# Fitting a minibinder to a LytTr domain

The target is a LytTr DNA-binding domain-containing protein from Chitinophaga terrae, possibly just one domain of it, and the design is a 64-residue minibinder.

Target sequence: MQLYSLIQKLQAPPALPATDHFFVKSGIRGGVVKINTDDIILVEGAKNYIHIYHGAEKTITLMNMKDIEAVLPSRSFLRVHRSSIIATRHIVSMEGDLVILTHGLKAVAGPSYKDALLAWVQGNLLNG

Starting design: MSARERAEERMVALGFEFLRQNGLEPLEPGEDMDSPEYLRVVREFLRRFDEMYAAEEAAERRAA

The binder meets the target with two helices and the long loop between them. The first helix lies against target G27, I28, Y49 and I60. The loop runs past target K47 and N48 to N64 and K66, while the second helix reaches target L62 and R29.

All structures and outcomes here are computed: a model's prediction, rather than an experiment, decides each verdict. Every candidate is made from and compared with the template, the best design so far. Edited positions always belong to the binder.

## L19V and E56D

Changing L to V at position 19 and E to D at position 56 greatly reduces predicted binding. In the template, these helical residues only graze target N48 and R29, respectively, and the candidate has no reliable pose. Such marginal contacts explain little, though both replacements are poorer helix formers and may unsettle the binder itself.

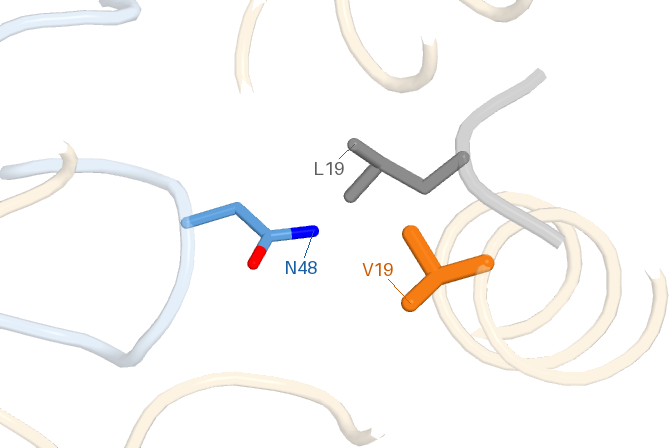
L to V at position 19 near target N48, with the old side chain gray, the new one orange and target residues blue. Dashes in these pictures mark polar contacts in a single prediction; the description keeps to bonds found in a majority of the models.

## F16S and D50Q

With F to S at position 16 and D to Q at position 50, the candidate is predicted to bind better. In the first helix, F16 rests against target K47, N48 and Y49, whereas S16 merely brushes K47. In the second, D50 forms a salt bridge with target K25, while Q50 hydrogen-bonds to the backbone of target G27 and lies against R29.

Binder E8 also trades a hydrogen bond to the target I60 backbone for a salt bridge with target K58. Glutamine's longer reach may suit the target loop, but neither edit can take the credit alone. Both enter the template.

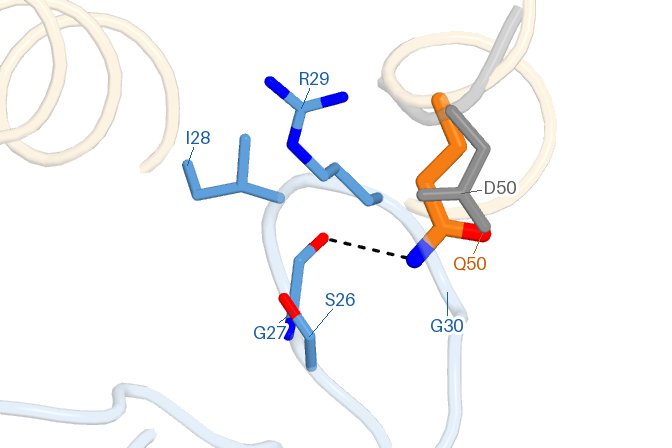
D to Q at position 50 beside target S26 through G30, with the old binder laid onto the new pose.

## Y53N

The edit Y to N at position 53 makes predicted binding much worse. From the second helix, the tyrosine lies against target I28 and R29. Asparagine offers a hydrogen bond to the I28 backbone instead, which apparently cannot make up for the broad face of a ring.

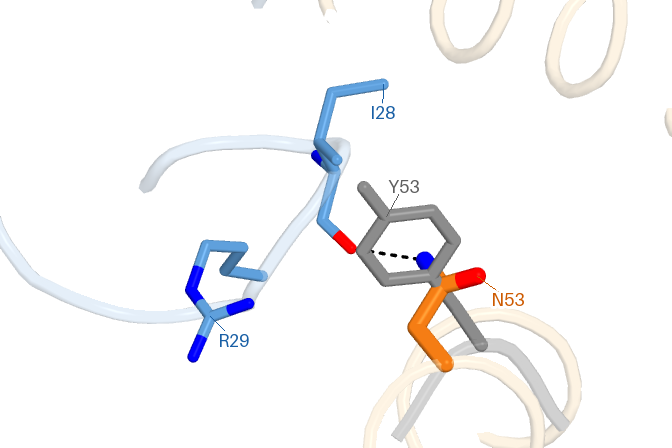
Y to N at position 53, with target I28 and R29.

## Y53F

Changing Y to F at position 53 leaves predicted binding essentially unchanged. Phenylalanine covers target I28 and R29 as tyrosine does, suggesting that the ring matters and the hydroxyl is dispensable. The template keeps Y53.

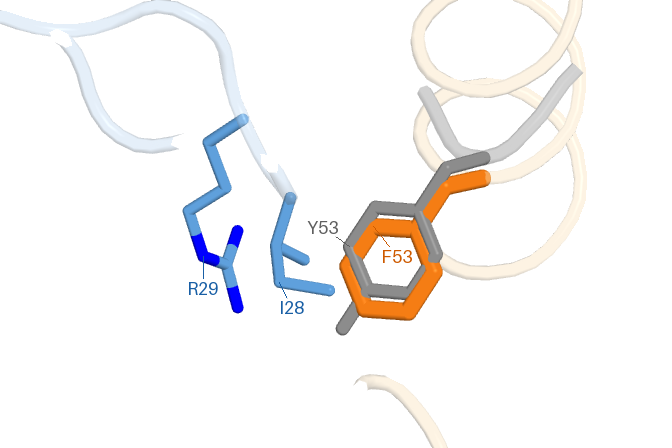
Y to F at position 53, with target I28 and R29.

## L27Y and L46F

A candidate with L to Y at position 27 and L to F at position 46 is predicted to bind far worse. Loop position 27 touches the target only lightly with either residue. In the second helix, L46 nestles against target Y49 and L62, while F46 keeps Y49 but exchanges L62 for G27. Several first-helix contacts disappear, so the added bulk may shift the binder, though either edit could be responsible.

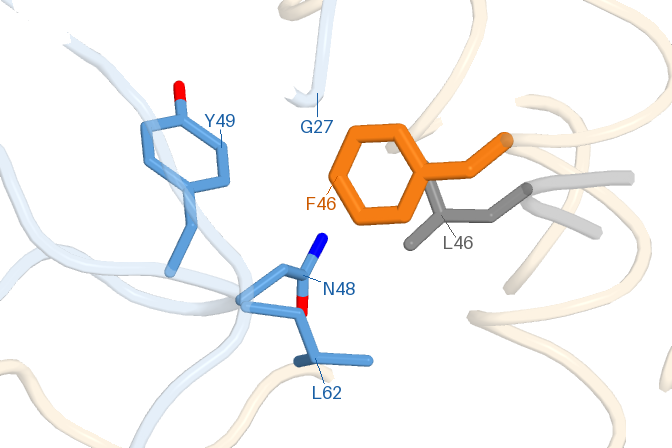
L to F at position 46 among target G27, N48, Y49 and L62.

## Y53I and E57Y

Predicted binding falls sharply with Y to I at position 53 and E to Y at position 57. These edits remove both the ring against target I28 and R29 and the salt bridge from binder E57 to R29. The model cannot place the candidate with confidence. Losing the ring may be enough, as the asparagine result suggests.

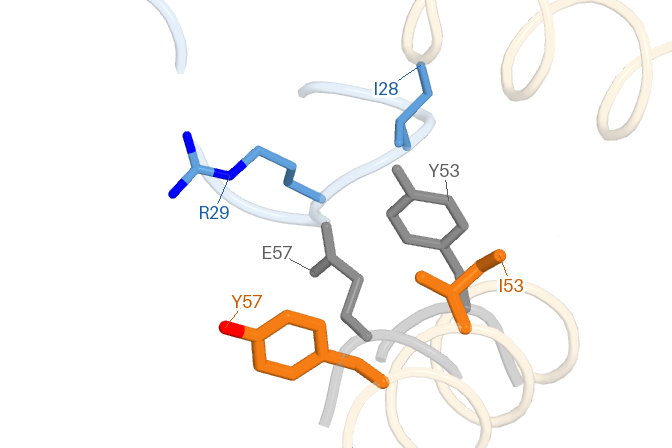
Y to I at position 53 and E to Y at position 57, near target I28 and R29.

## D32S and L46P

Combining D to S at position 32 with L to P at position 46 greatly reduces predicted binding. The template's D32 lies along target N64 and K66, and its L46 against target Y49 and L62. No dependable pose emerges for the candidate. Proline lacks the backbone NH that a helix needs and may distort the second helix, although the loop edit could contribute.

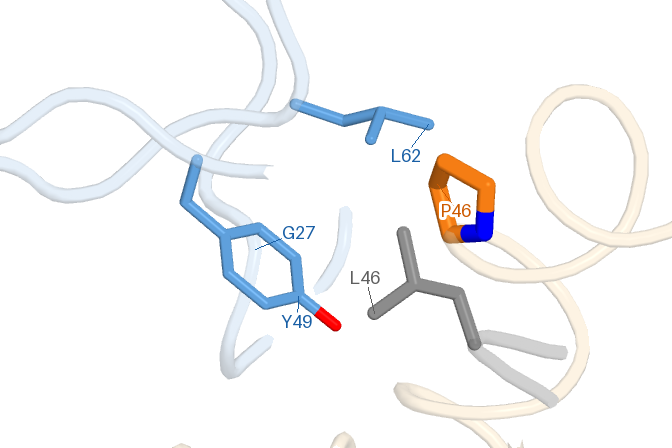
L to P at position 46 near target G27, Y49 and L62, with the candidate laid onto the template's pose.

## E57Q

With E to Q at position 57, predicted binding stays about the same. The salt bridge to target R29 disappears, and glutamine finds no lasting partner. This ion pair evidently adds little, as is common when water competes for the charges. The template retains E57.

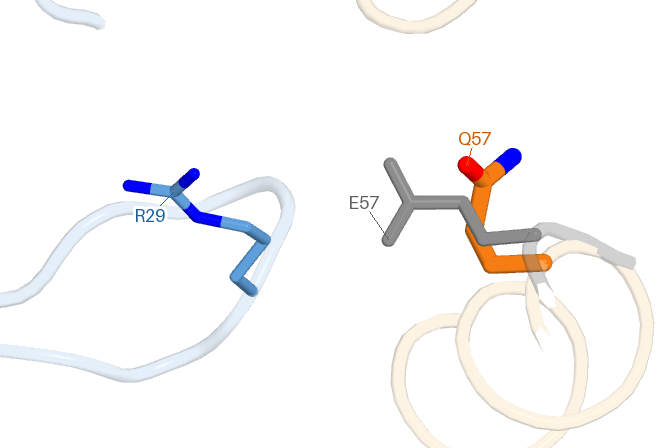
E to Q at position 57, with target R29.

## M11A and Y38F

The candidate carrying M to A at position 11 and Y to F at position 38 is predicted to bind much worse. Binder M11 reaches target G27, I28, Y49 and I60, and binder Y38 hydrogen-bonds to target N48. Alanine is too short to fill the methionine's space, and phenylalanine lacks the hydroxyl. Either loss could explain why the pose becomes uncertain.

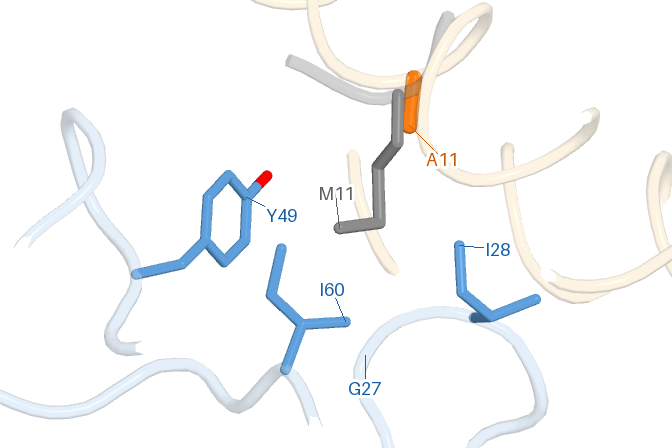
M to A at position 11 among target G27, I28, Y49 and I60, with the candidate laid onto the template's pose.

## V12I and Q50D

Together, V to I at position 12 and Q to D at position 50 cause a large drop in predicted binding. Like valine, I12 touches target Y49, but it loses target K47. The restored D50 only skims the target loop, giving up glutamine's hydrogen bond to the G27 backbone. This supports a role for Q50 without isolating it.

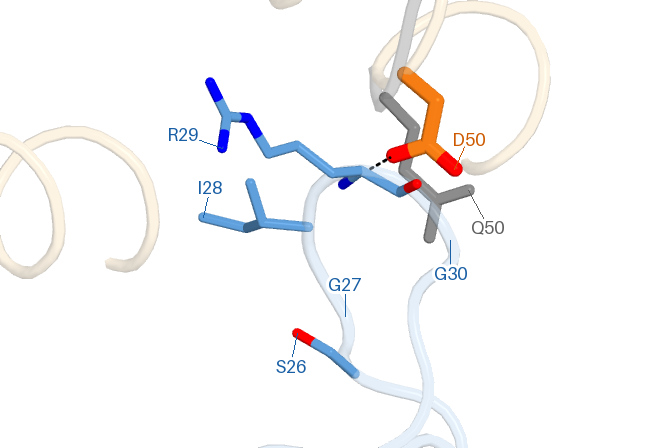
Q to D at position 50 beside target S26 through G30.

## E5Q and G30R

Predicted binding is reduced by E to Q at position 5 with G to R at position 30. The first edit removes only a faint contact with target K58. The binder's loop glycine sits close to target R79 and R82, and the incoming arginine presses against R82. Repulsion between like charges plausibly outweighs the hydrogen bonds gained elsewhere in the loop.

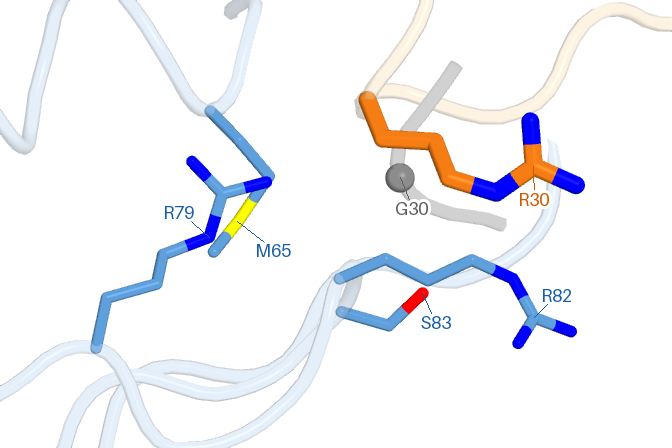
G to R at position 30 near target M65, R79, R82 and S83.

## A7S and E57D

With A to S at position 7 and E to D at position 57, the candidate is predicted to bind worse. Serine keeps alanine's contact with target I28 but brings a polar group to a hydrophobic side chain. The shorter D57 hardly reaches target R29. Since glutamine loses that salt bridge harmlessly, the serine or weaker helix formation is a likelier cause.

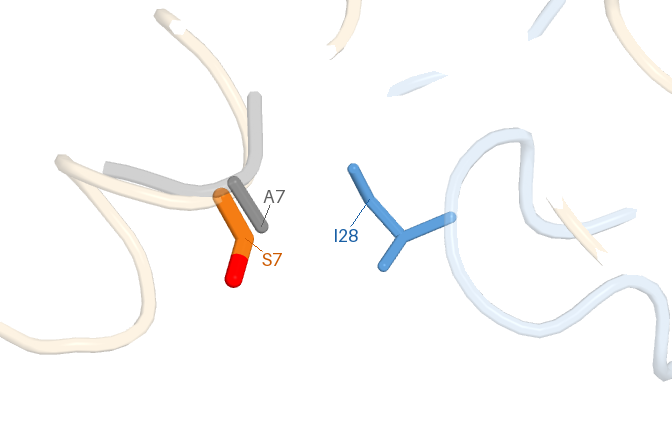
A to S at position 7, with target I28.

## L46F

On its own, L to F at position 46 greatly reduces predicted binding. The ring keeps leucine's contacts with target Y49 and L62 and adds target G27. The contacts alone do not explain the drop, but the space may fit leucine better than a rigid, larger ring. This edit could by itself account for the earlier result alongside Y27.

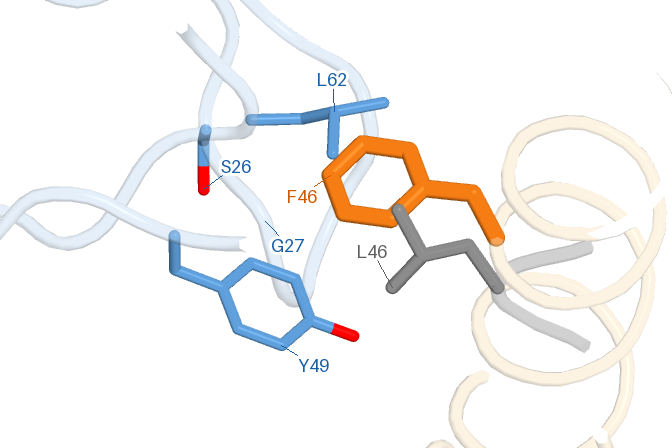
L to F at position 46 among target S26, G27, Y49 and L62.

## Y53E

The edit Y to E at position 53 reduces predicted binding. Glutamate could in principle pair with target R29, yet it loses that contact and scarcely meets target I28. Aromatic cover again seems to serve this site better than a polar group.

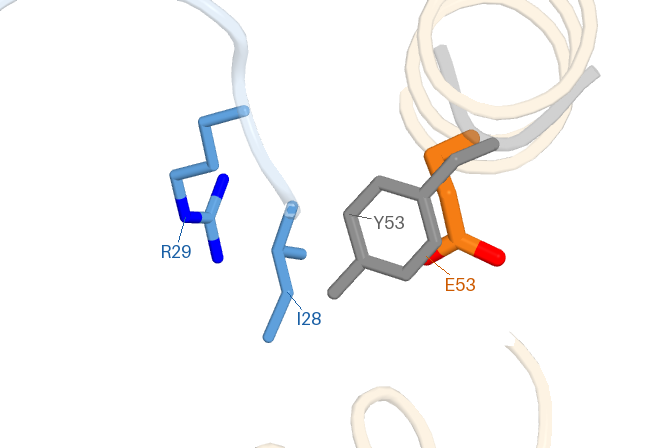
Y to E at position 53, with target I28 and R29.

## E31L

Changing E to L at position 31 gives a candidate predicted to bind worse. This loop glutamate only brushes target N64 and R82, and leucine keeps just the light touch on R82. Binder E28 gains a salt bridge to R82, so the contacts offer no clear explanation. Losing negative charge near a basic patch is one possibility.

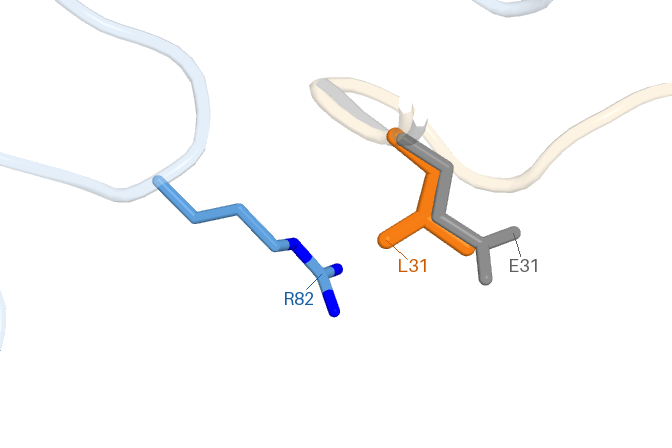
E to L at position 31, with target R82.

## R4D

Predicted binding is improved by R to D at position 4. Near the start of the first helix, the arginine just reaches target K58, whereas aspartate grazes target I28. Binder E8 gains a hydrogen bond and close contact with target H51. The benefit may come from removing positive charge near K58, or from aspartate stabilizing the helix's N-terminal end. D4 joins the template.

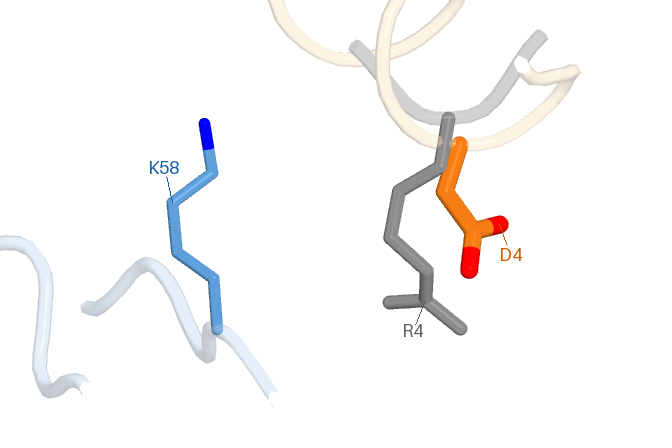
R to D at position 4, with target K58.

## E8F and F49V

Predicted binding drops steeply with E to F at position 8 and F to V at position 49. Binder E8 hydrogen-bonds to target H51, pairs with K58 and lies against I60, while binder F49 covers target I28. The candidate cannot be positioned reliably. Phenylalanine cannot supply glutamate's polar bonds and valine offers less surface than a ring, so either edit may be costly.

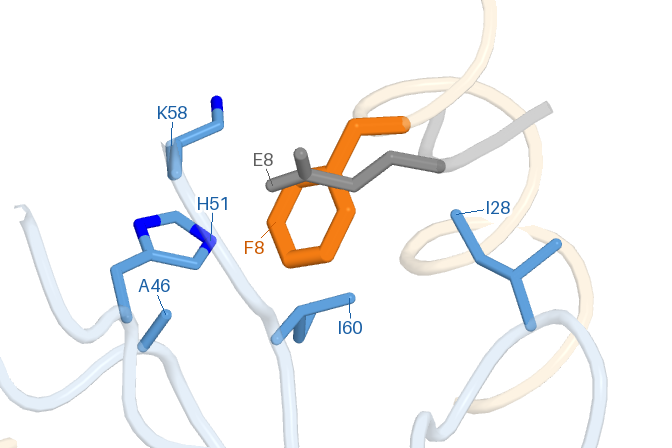
E to F at position 8 near target I28, H51, K58 and I60, with the candidate laid onto the template's pose.

## V12D and M33N

With V to D at position 12 and M to N at position 33, the candidate is predicted to bind better. D12 has only a slight hold on target Y49, where valine sat closely. N33 gives up methionine's contacts with target N48 and L62 but keeps its backbone hydrogen bond to target N64.

Binder E8 loses its hydrogen bond to target H51, while binder L27, G30 and D32 gain hydrogen bonds to target N48, G45 and M65, respectively. The loop may settle more closely, and the added negative charge may suit this basic surface. The two edits cannot be separated, and both are carried forward.

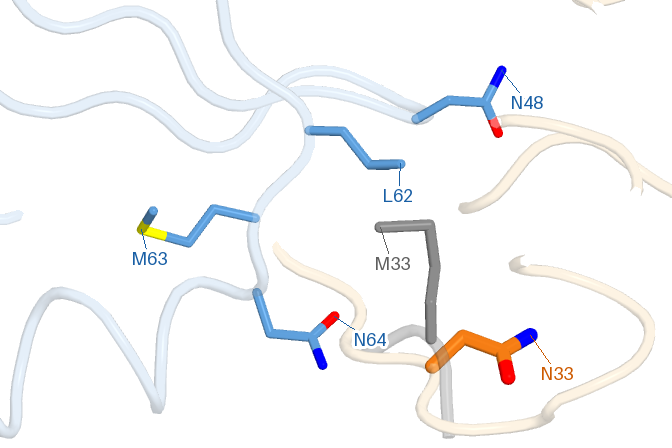
M to N at position 33 near target N48, L62, M63 and N64.

## The final design

The best design carries D4, D12, S16, N33 and Q50. It has a confidently modelled interface and is predicted to bind far better than the start.

Final sequence: MSADERAEERMDALGSEFLRQNGLEPLEPGEDNDSPEYLRVVREFLRRFQEMYAAEEAAERRAA

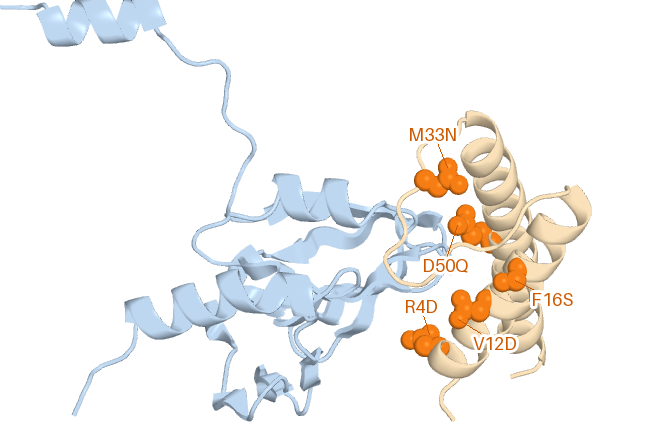
The final complex, with the target pale blue, the binder pale orange and side chains that differ from the start as orange spheres.

## What this target wants

The clearest predicted preferences lie on the binder's second helix: an aromatic ring at position 53 over target I28 and R29, and leucine at position 46 against target Y49 and L62. The charge at position 57 appears optional.

Evidence from paired edits is less direct. It favors keeping binder M11 against target G27, I28, Y49 and I60, with A7 and F49 also covering I28. The modelled polar anchors are binder Q50 at the target G27 backbone, binder E8 at target K58 and binder Y38 at target N48. In the loop, the predictions favor G30, E31, D32 and N33, a stretch that follows target G45, R82 and N64 through K66, largely through hydrogen bonds involving backbone atoms.

The predictions disfavor positive charge near target K58 or R82, phenylalanine or proline at binder position 46, and loss of the ring at position 53. Large hydrophobic residues appear unnecessary at positions 16 and 33, where the best design uses smaller polar ones.